Mutating an antibody Fv against a bacterial protein-tyrosine-phosphatase

The target, a protein-tyrosine-phosphatase from Pseudomonadota (possibly one domain of it): MKKNIDLKILFVCMSNTGRSPLAEAVLKSKLQEQQILEGVCVASAGLCLNEYGRGIDTRLKRIALSKGYFLDTHRSKGIISDDFENYDYILAMDWDNLAMLQRVCPKKYAHKLHLLMRFAQKSVNATLADPDDHGFRGYDVVLSGIEDACNGLVEVILDKVSKVA

The starting binder, heavy and light variable domains: VH: EVQLLESGGGLVQPGGSLRLSCAASGFTFSDYGMTWVRQAPGKGLEWVSSINVFTGTTYYADSVKGRFTISRDNSKNTLYLQMNSLRAEDTAVYYCAKDLLPTGPPGPFDLWGRGTLVTVSS VL: DIQMTQSPSSLSASVGDRVTITCRASQSIGYGLNWYQQKPGKAPKLLIYAASNLQSGVPSRFSGSGSGTDFTLTISSLQPEDFATYYCQQAESKLLTFGQGTKLEIK

A model of the two together, with the target as the first chain:
Amino acid sequence: MKKNIDLKILFVCMSNTGRSPLAEAVLKSKLQEQQILEGVCVASAGLCLNEYGRGIDTRLKRIALSKGYFLDTHRSKGIISDDFENYDYILAMDWDNLAMLQRVCPKKYAHKLHLLMRFAQKSVNATLADPDDHGFRGYDVVLSGIEDACNGLVEVILDKVSKVA
Amino acid sequence: EVQLLESGGGLVQPGGSLRLSCAASGFTFSDYGMTWVRQAPGKGLEWVSSINVFTGTTYYADSVKGRFTISRDNSKNTLYLQMNSLRAEDTAVYYCAKDLLPTGPPGPFDLWGRGTLVTVSS
Amino acid sequence: DIQMTQSPSSLSASVGDRVTITCRASQSIGYGLNWYQQKPGKAPKLLIYAASNLQSGVPSRFSGSGSGTDFTLTISSLQPEDFATYYCQQAESKLLTFGQGTKLEIK
């Protein structure tokens, strides 16, 4: 019998070429370190894509690689209506992302929508700002925030594993 | 009926202690973050403390940090605020409030209790 | 801490008037702003969340706008039951802050 964690997590940003695929990669890496990735489906999607199948910004790939996160195979995709039923957690990067999700999400699934940074253990910020809007720090700040939030999210997932086992 | 009900307020001398309770009903308490907000007589709203439902992380306003402790007991559907080293400026109506989203950040608050009055006076 | 400044601190208006209350943040809060109404002797009531989203059960004469540092609550046609104090509240930081409040008096 397989491990019985059947948890599905979707990260969402606007274009699915920055914050959300980075969060996907970071969470997958942390779950693998805890040897529980097999029980967790982790994906990412965009709210408003100009085109599908885009790769990650080259600068972001380089910064992520320096921390051991591999993004070469990511191709952007859009959120679809089935995602609200199929995922247990749908994690927005900022209030604009969350508001857009709330407009299209059926009320019965609205409880699945969260801001990613709610899981952050160190940062007091409730949102993960778009790196293109920062004056100084861009992708390094975004990556640090994602790591903080994913550490918290891993603890939530581990607690669920211990109660199921 | 979805509701929050605060209790435990009263008159206490400076330096004293008091424990507030907030009983929740009509929703799945364990799914939501909870917050204390206070309002001094004739004054505006002041955030006091929040507790994250997933991580258990607690946050405090600077004015109460080190003196107040927020906690929750999910088996009793109850939020608590332990208030120590009370000062005259802590005199207020204390509200408990529920986050709008089951697992969202603190606020917005879509459900509030009626409040309980704490008076700190000699 | 992110400071929230409301203007005006009080105002009087007649039934049917268009009323505008503003809220300014000391730093950008994106869309992380909520509006509450509080009537005398009552708990606050959520009106608007994430700058412009109308809470369920709130009359459509209420609307919110703005982003970054400057936000506005508008009542398009003031009703007698809108006599209350209004508060903005930032949610960009988990260390929440409210504005000082705006007392609305009906002439």

The target site includes helical residues such as Trp95, Gln102, His111 and Met117 to Phe119, a strand from Leu113 to Leu115, and a loop from Ala120 to Thr127. Numbering is sequential along each chain, with no antibody scheme, and binder residues are marked heavy or light.

No experiment stands behind these structures or binding outcomes; all are predictions. Each variant is made from, and compared with, the baseline, meaning the best design so far. The first baseline is the starting Fv, which the modelling cannot place reliably on the target.

1. Problem: Relative to the baseline, is the light p.Ala91Phe variant a tighter or a looser binder? Solution: Looser, by prediction. The mutation replaces a methyl group in CDR-L3 with an aromatic ring. Neither version docks reliably, so no contact explains the loss, and the baseline stands.

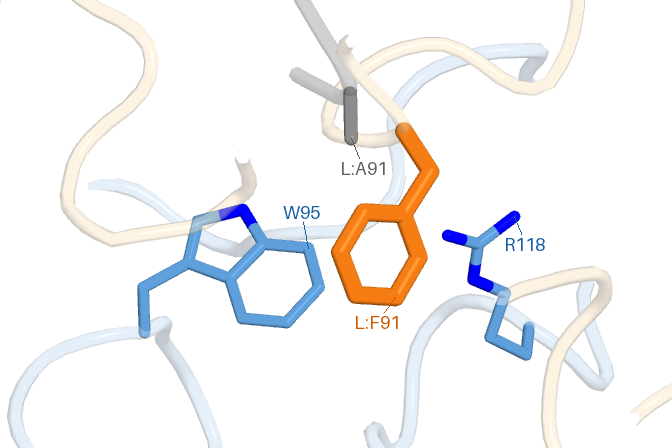
Light p.Ala91Phe with target Trp95 and Arg118; in close-ups the old side chain is gray, the new one orange and the target's residues blue. In every panel, a dashed line is a polar contact in that particular model; the text goes by what most predictions agree on, which may be fewer bonds.

2. Problem: How does light p.Asn53Ile/p.Lys94Trp change affinity for the target? Solution: It probably lowers it. A polar amide in CDR-L2 and a positive charge in CDR-L3 both give way to hydrophobic groups. The pose stays uncertain, neither mutation can be singled out, and both are dropped.

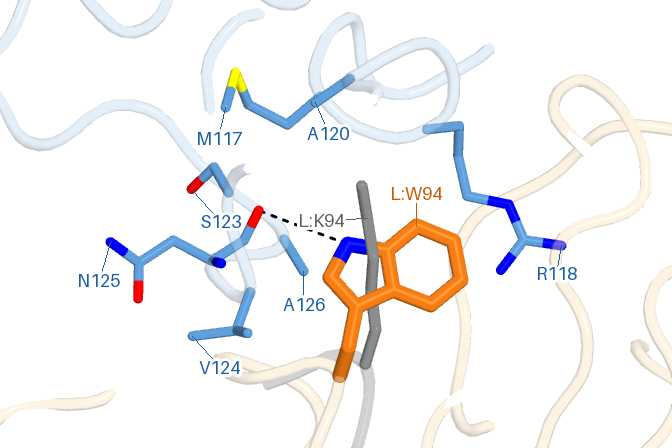
Light p.Lys94Trp with target Met117, Arg118 and Val124 to Ala126.

3. Problem: What does light p.Lys94Leu do to affinity for the target? Solution: It is predicted to reduce it. Again there is no dependable pose. Exchanging this CDR-L3 charge for a branched hydrocarbon is apparently not enough, and the lysine stays.

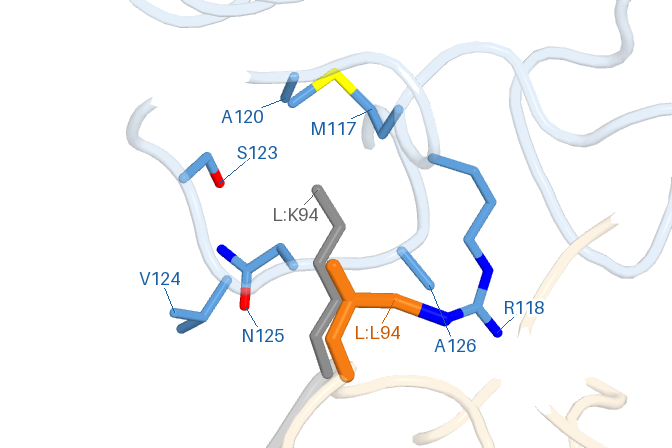
Light p.Lys94Leu with target Met117, Arg118 and Val124 to Ala126.

4. Problem: Can you tell whether heavy p.Val53Tyr benefits or damages the interface? Solution: Binding likely suffers. Tyrosine brings a larger surface and a hydroxyl to CDR-H2, but the Fv still has no settled position from which to read contacts. Valine is kept.

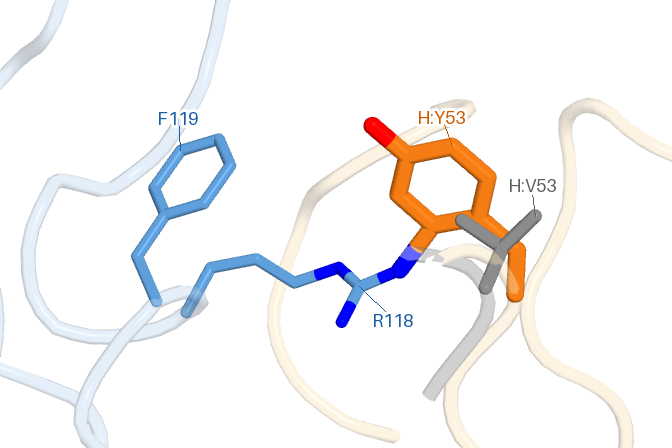
Heavy p.Val53Tyr with target Arg118 and Phe119.

5. Problem: Is the variant with heavy p.Thr55Tyr/p.Pro102Asp and light p.Tyr49Glu a tighter or a looser binder than the baseline? Solution: Looser, as modelled. It adds a ring to CDR-H2 and a negative charge each to CDR-H3 and the light framework. Placement remains doubtful and the three effects cannot be separated. None is carried forward.

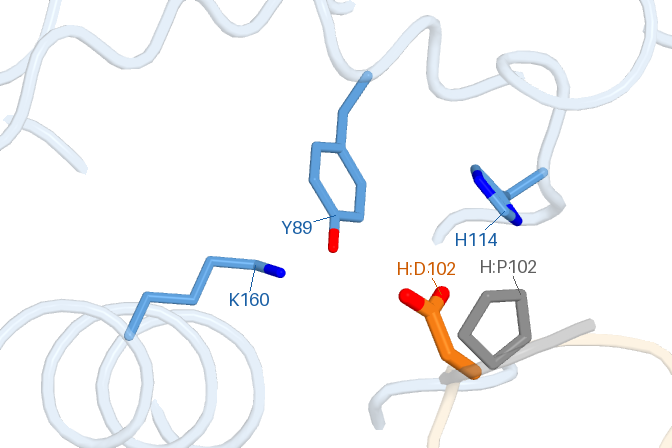
Heavy p.Pro102Asp, the old binder laid onto the new pose, with target Tyr89, His114 and Lys160.

6. Problem: How does heavy p.Pro105Tyr change affinity? Solution: It probably lowers it. The mutation removes a backbone constraint from the proline-rich CDR-H3 and adds considerable bulk. Without a trustworthy complex, the cause is unknown. The baseline is unchanged.

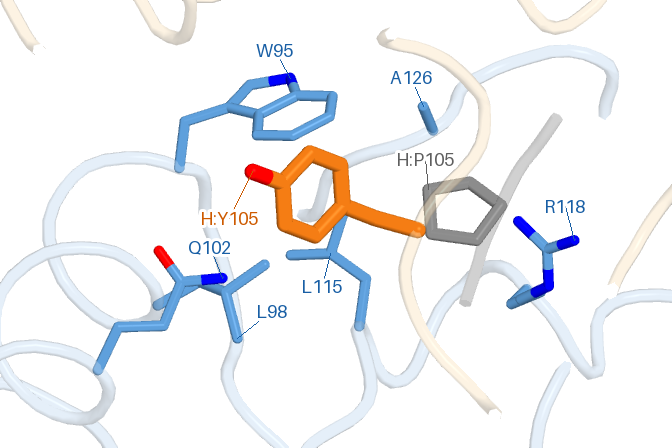
Heavy p.Pro105Tyr with target Trp95, Leu98, Gln102 and Arg118.

7. Problem: What does heavy p.Pro102Thr do to affinity? Solution: It reduces the predicted affinity. Threonine offers CDR-H3 a hydroxyl and a backbone NH that proline lacks, but no reliable pose emerges to show a partner for either. The variant is set aside.

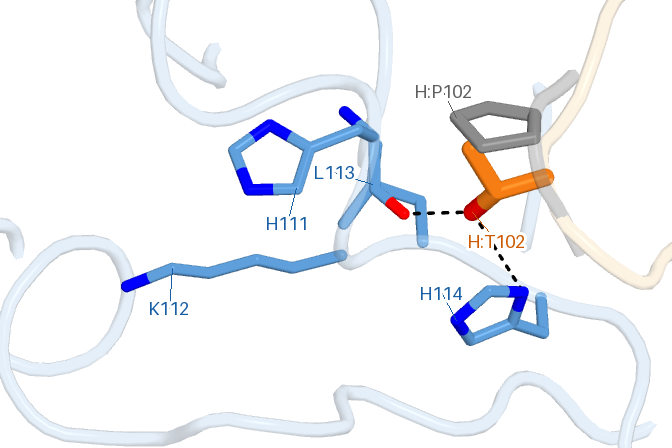
Heavy p.Pro102Thr with target His111 to His114.

8. Problem: Can you tell whether heavy p.Pro102Leu benefits or damages the interface? Solution: Binding likely suffers, and docking is still uncertain. A hydrophobic replacement thus does not rescue the starting Fv, just as the polar threonine does not. Proline remains.

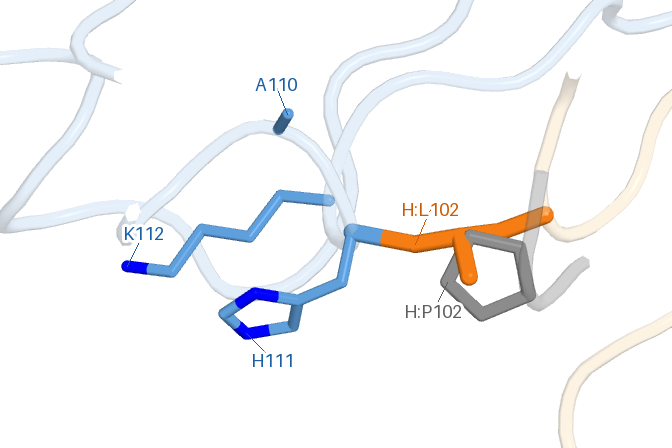
Heavy p.Pro102Leu with target Ala110, His111 and Lys112.

9. Problem: Relative to the baseline, is light p.Tyr49Phe/p.Ser93Gly a tighter or a looser binder? Solution: Looser, by prediction. Each mutation removes a hydroxyl, one in the framework and one in CDR-L3, where glycine also frees the backbone. There are no dependable contacts to interpret, and the pair is discarded.

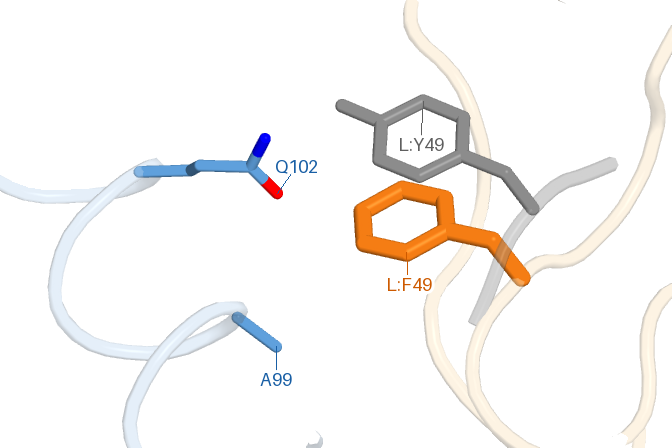
Light p.Tyr49Phe with target Ala99 and Gln102.

10. Problem: How does heavy p.Asp99Glu/p.Leu101Tyr with light p.Lys94Phe change affinity? Solution: It probably raises it, by a large margin, and the Fv now has a credible pose. In CDR-H3, heavy Glu99 forms a salt bridge with target Arg118, perhaps helped by reaching one methylene further than aspartate. Heavy Tyr101 has no lasting target contact. In CDR-L3, light Phe94 rests against target Met117, Arg118, Val124, Asn125 and Ala126, and its backbone hydrogen-bonds to that of Val124. A flat ring plausibly suits this partly nonpolar patch better than a lysine beside an arginine. Yet leucine and tryptophan here, without these heavy mutations, are in losing variants, so ring shape, the accompanying mutations or both may matter. The three share the credit and together form the new baseline.

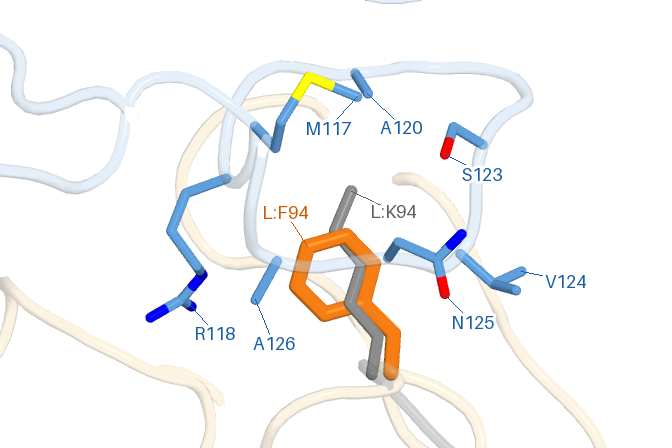
Light p.Lys94Phe with target Met117, Arg118 and Val124 to Ala126.

11. Problem: What does heavy p.Pro108Ala do to affinity? Solution: It raises the computed affinity. Neither residue keeps contact with the target, so the effect seems indirect, probably a resettling of CDR-H3. Heavy Tyr101 gains packing and a hydrogen bond with target His114, and heavy Pro106 meets target Leu115. In exchange, heavy Thr103 leaves His114, heavy Gly104 loses its backbone hydrogen bond to Arg118, and heavy Pro105 eases away from Trp95. Alanine joins the baseline.

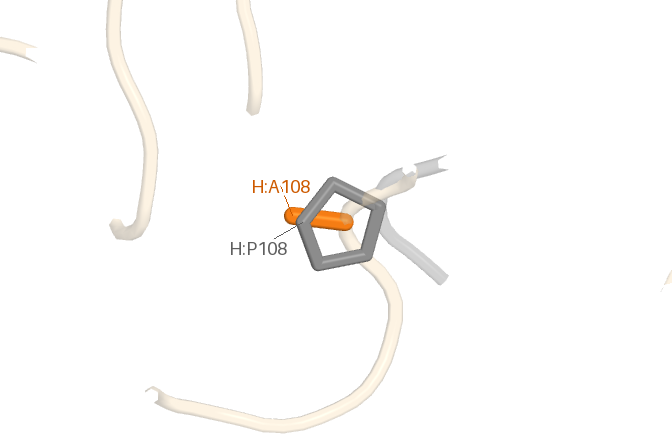
Heavy p.Pro108Ala, with no target residue near enough to be drawn.

12. Problem: Can you tell whether heavy p.Pro102Gly benefits or damages the interface? Solution: Neither; binding likely holds. The proline lies against target His111, whereas glycine only grazes Ala110 and His111. Heavy Tyr101 also loses its hold on target His114. These contacts appear dispensable, or else the added flexibility offsets their loss. With no clear gain, the baseline stays.

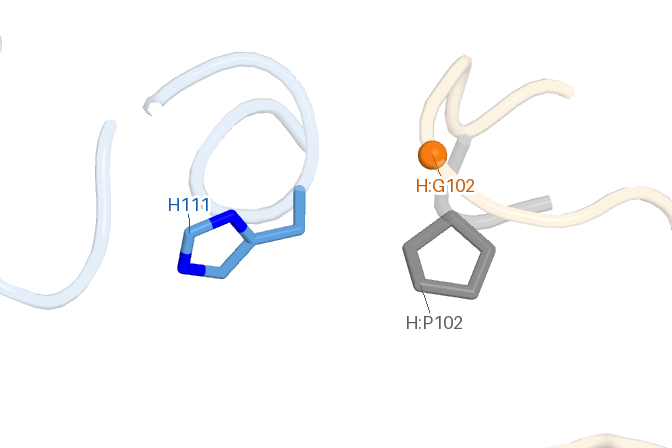
Heavy p.Pro102Gly with target His111.

13. Problem: Is light p.Tyr31Thr a tighter or a looser binder than the baseline? Solution: Neither; predicted affinity is about the same. The CDR-L1 tyrosine covers target Trp95 and Asp96, while the shorter threonine just brushes Trp95. The ring seems to contribute less than its contacts suggest, though it stays in the baseline.

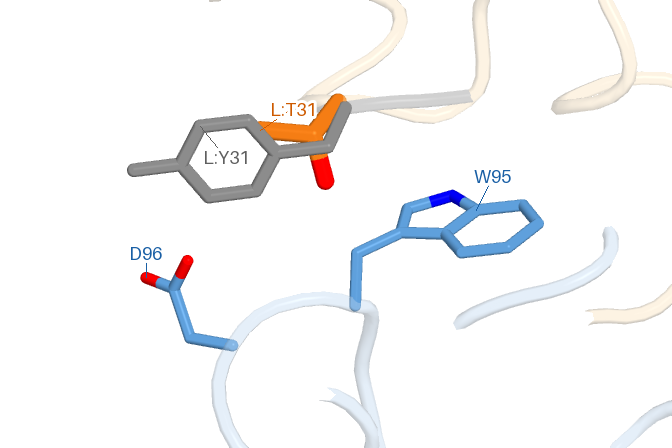
Light p.Tyr31Thr with target Trp95 and Asp96.

14. Problem: How does light p.Ser93Arg change affinity? Solution: It probably lowers it, and sharply. The CDR-L3 serine hardly reaches target Val124, whereas arginine presses on Val124 and Asn125 and hydrogen-bonds to Asn125. These added contacts do not explain the loss. Possibly a long, charged side chain is costly to accommodate next to light Phe94. Serine is retained.

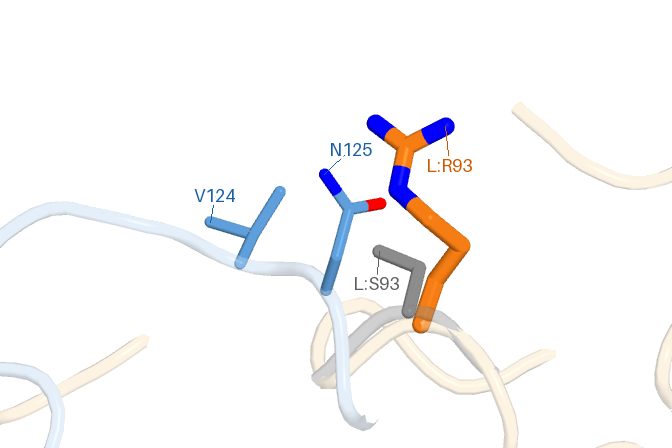
Light p.Ser93Arg with target Val124 and Asn125.

15. Problem: What does heavy p.Pro106Met do to affinity? Solution: It leaves predicted affinity about where it is. This CDR-H3 proline sits against target Trp95, Leu115 and Arg118; methionine keeps the last two and trades Trp95 for Ala126. Heavy Thr103 gains a hydrogen bond to the target His111 backbone and packs against His114, which heavy Tyr101 releases. Either nonpolar side chain seems to fill the space adequately, and the baseline keeps proline.

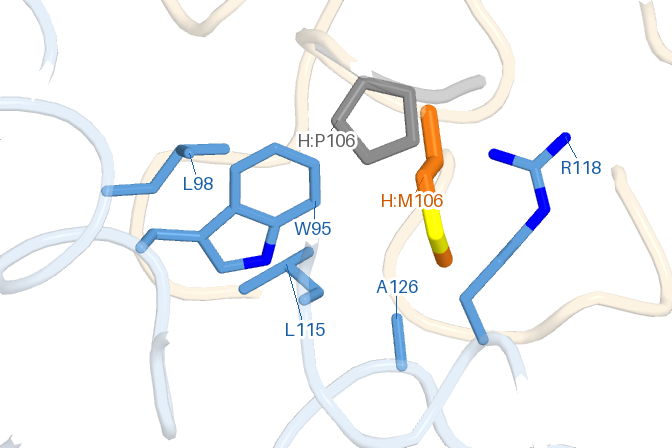
Heavy p.Pro106Met with target Trp95, Leu115, Arg118 and Ala126.

16. Problem: Can you tell whether heavy p.Thr55Ala with light p.Gly30Asn benefits or damages the interface? Solution: Binding likely suffers badly. In CDR-H2, threonine leans on target Phe119, and alanine loses that contact. In CDR-L1, glycine skims target Trp95, while asparagine finds no steady partner. Lost packing, or the loss of a loop shape that glycine permits, could be responsible. The pair cannot tell us which, and both are dropped.

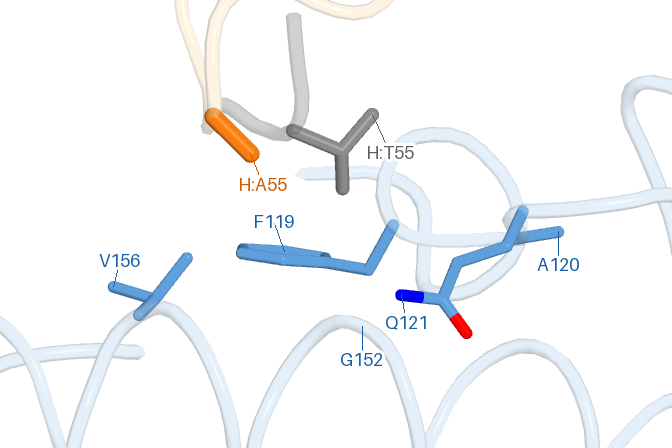
Heavy p.Thr55Ala with target Phe119, Ala120, Gln121, Gly152 and Val156.

17. Problem: Relative to the baseline, is heavy p.Pro102Gly/p.Pro105Thr a tighter or a looser binder? Solution: Tighter, by prediction. Heavy Pro105 only grazes target Trp95, Leu98 and Gln102, but threonine packs against Trp95 and hydrogen-bonds to Gln102, a fitting use of a small side chain with both a methyl and a hydroxyl. Heavy Gly102 again makes only faint contact with target Ala110 and His111. Heavy Tyr101 moves from His114 to His111, and new backbone hydrogen bonds run from heavy Thr103 to Gln102 and from light Ile29 to Trp95. Since glycine alone is neutral in variant 12, threonine probably supplies the gain, though it may need the glycine. Both enter the baseline.

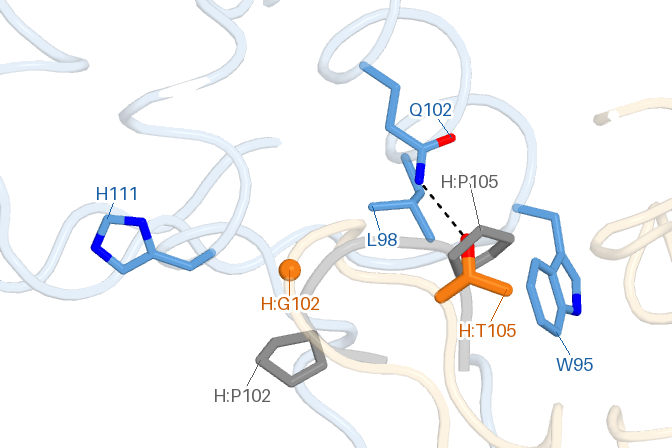
Heavy p.Pro102Gly/p.Pro105Thr with target Trp95, Leu98, Gln102 and His111.

The best design is variant 17, which carries heavy p.Asp99Glu/p.Leu101Tyr/p.Pro102Gly/p.Pro105Thr/p.Pro108Ala and light p.Lys94Phe. It has a confidently modelled interface and is predicted to bind far better than the start.

Its sequence: VH: EVQLLESGGGLVQPGGSLRLSCAASGFTFSDYGMTWVRQAPGKGLEWVSSINVFTGTTYYADSVKGRFTISRDNSKNTLYLQMNSLRAEDTAVYYCAKELYGTGTPGAFDLWGRGTLVTVSS VL: DIQMTQSPSSLSASVGDRVTITCRASQSIGYGLNWYQQKPGKAPKLLIYAASNLQSGVPSRFSGSGSGTDFTLTISSLQPEDFATYYCQQAESFLLTFGQGTKLEIK

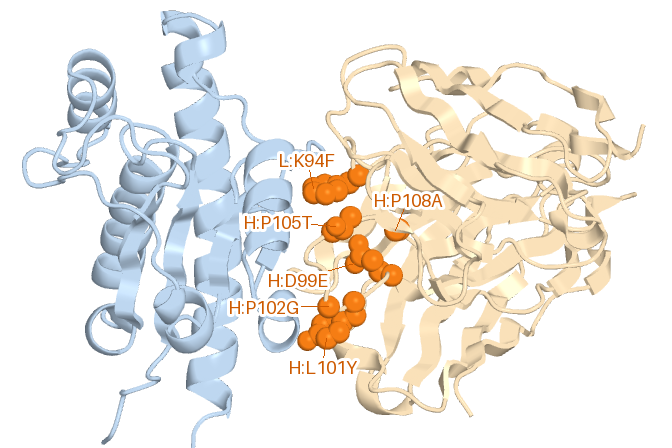
The whole final complex, target pale blue and binder pale orange, with side chains that differ from the start as orange spheres.

What does this target want from a binder? Around target Arg118, the predictions favor a glutamate at heavy 99 for the salt bridge and a phenylalanine at light 94 lying between Met117 and the Val124 to Ala126 loop, both introduced together with heavy Tyr101. Heavy Asn52 hydrogen-bonds to the Arg118 backbone, heavy Phe54 and Thr55 cover target Phe119, and heavy Tyr59 and light Leu95 rest on target Val124.

Around target Trp95 and Gln102, they favor a small hydrogen-bonding side chain at heavy 105, in company with Gly102, and a nonpolar one at heavy 106. Light Glu92 adds hydrogen bonds to target Trp95, Ala126 and Thr127, although no variant tests it. Away from the contact surface, alanine is preferred to proline at heavy 108. The ring at light 31 and the contacts of heavy Tyr101 with target His114 appear optional.

The predictions argue against arginine at light 93, despite its extra contacts, and against combining alanine at heavy 55 with asparagine at light 30. They also give no support to simply adding hydrophobic bulk at scattered loop positions of an Fv that has yet to find its pose.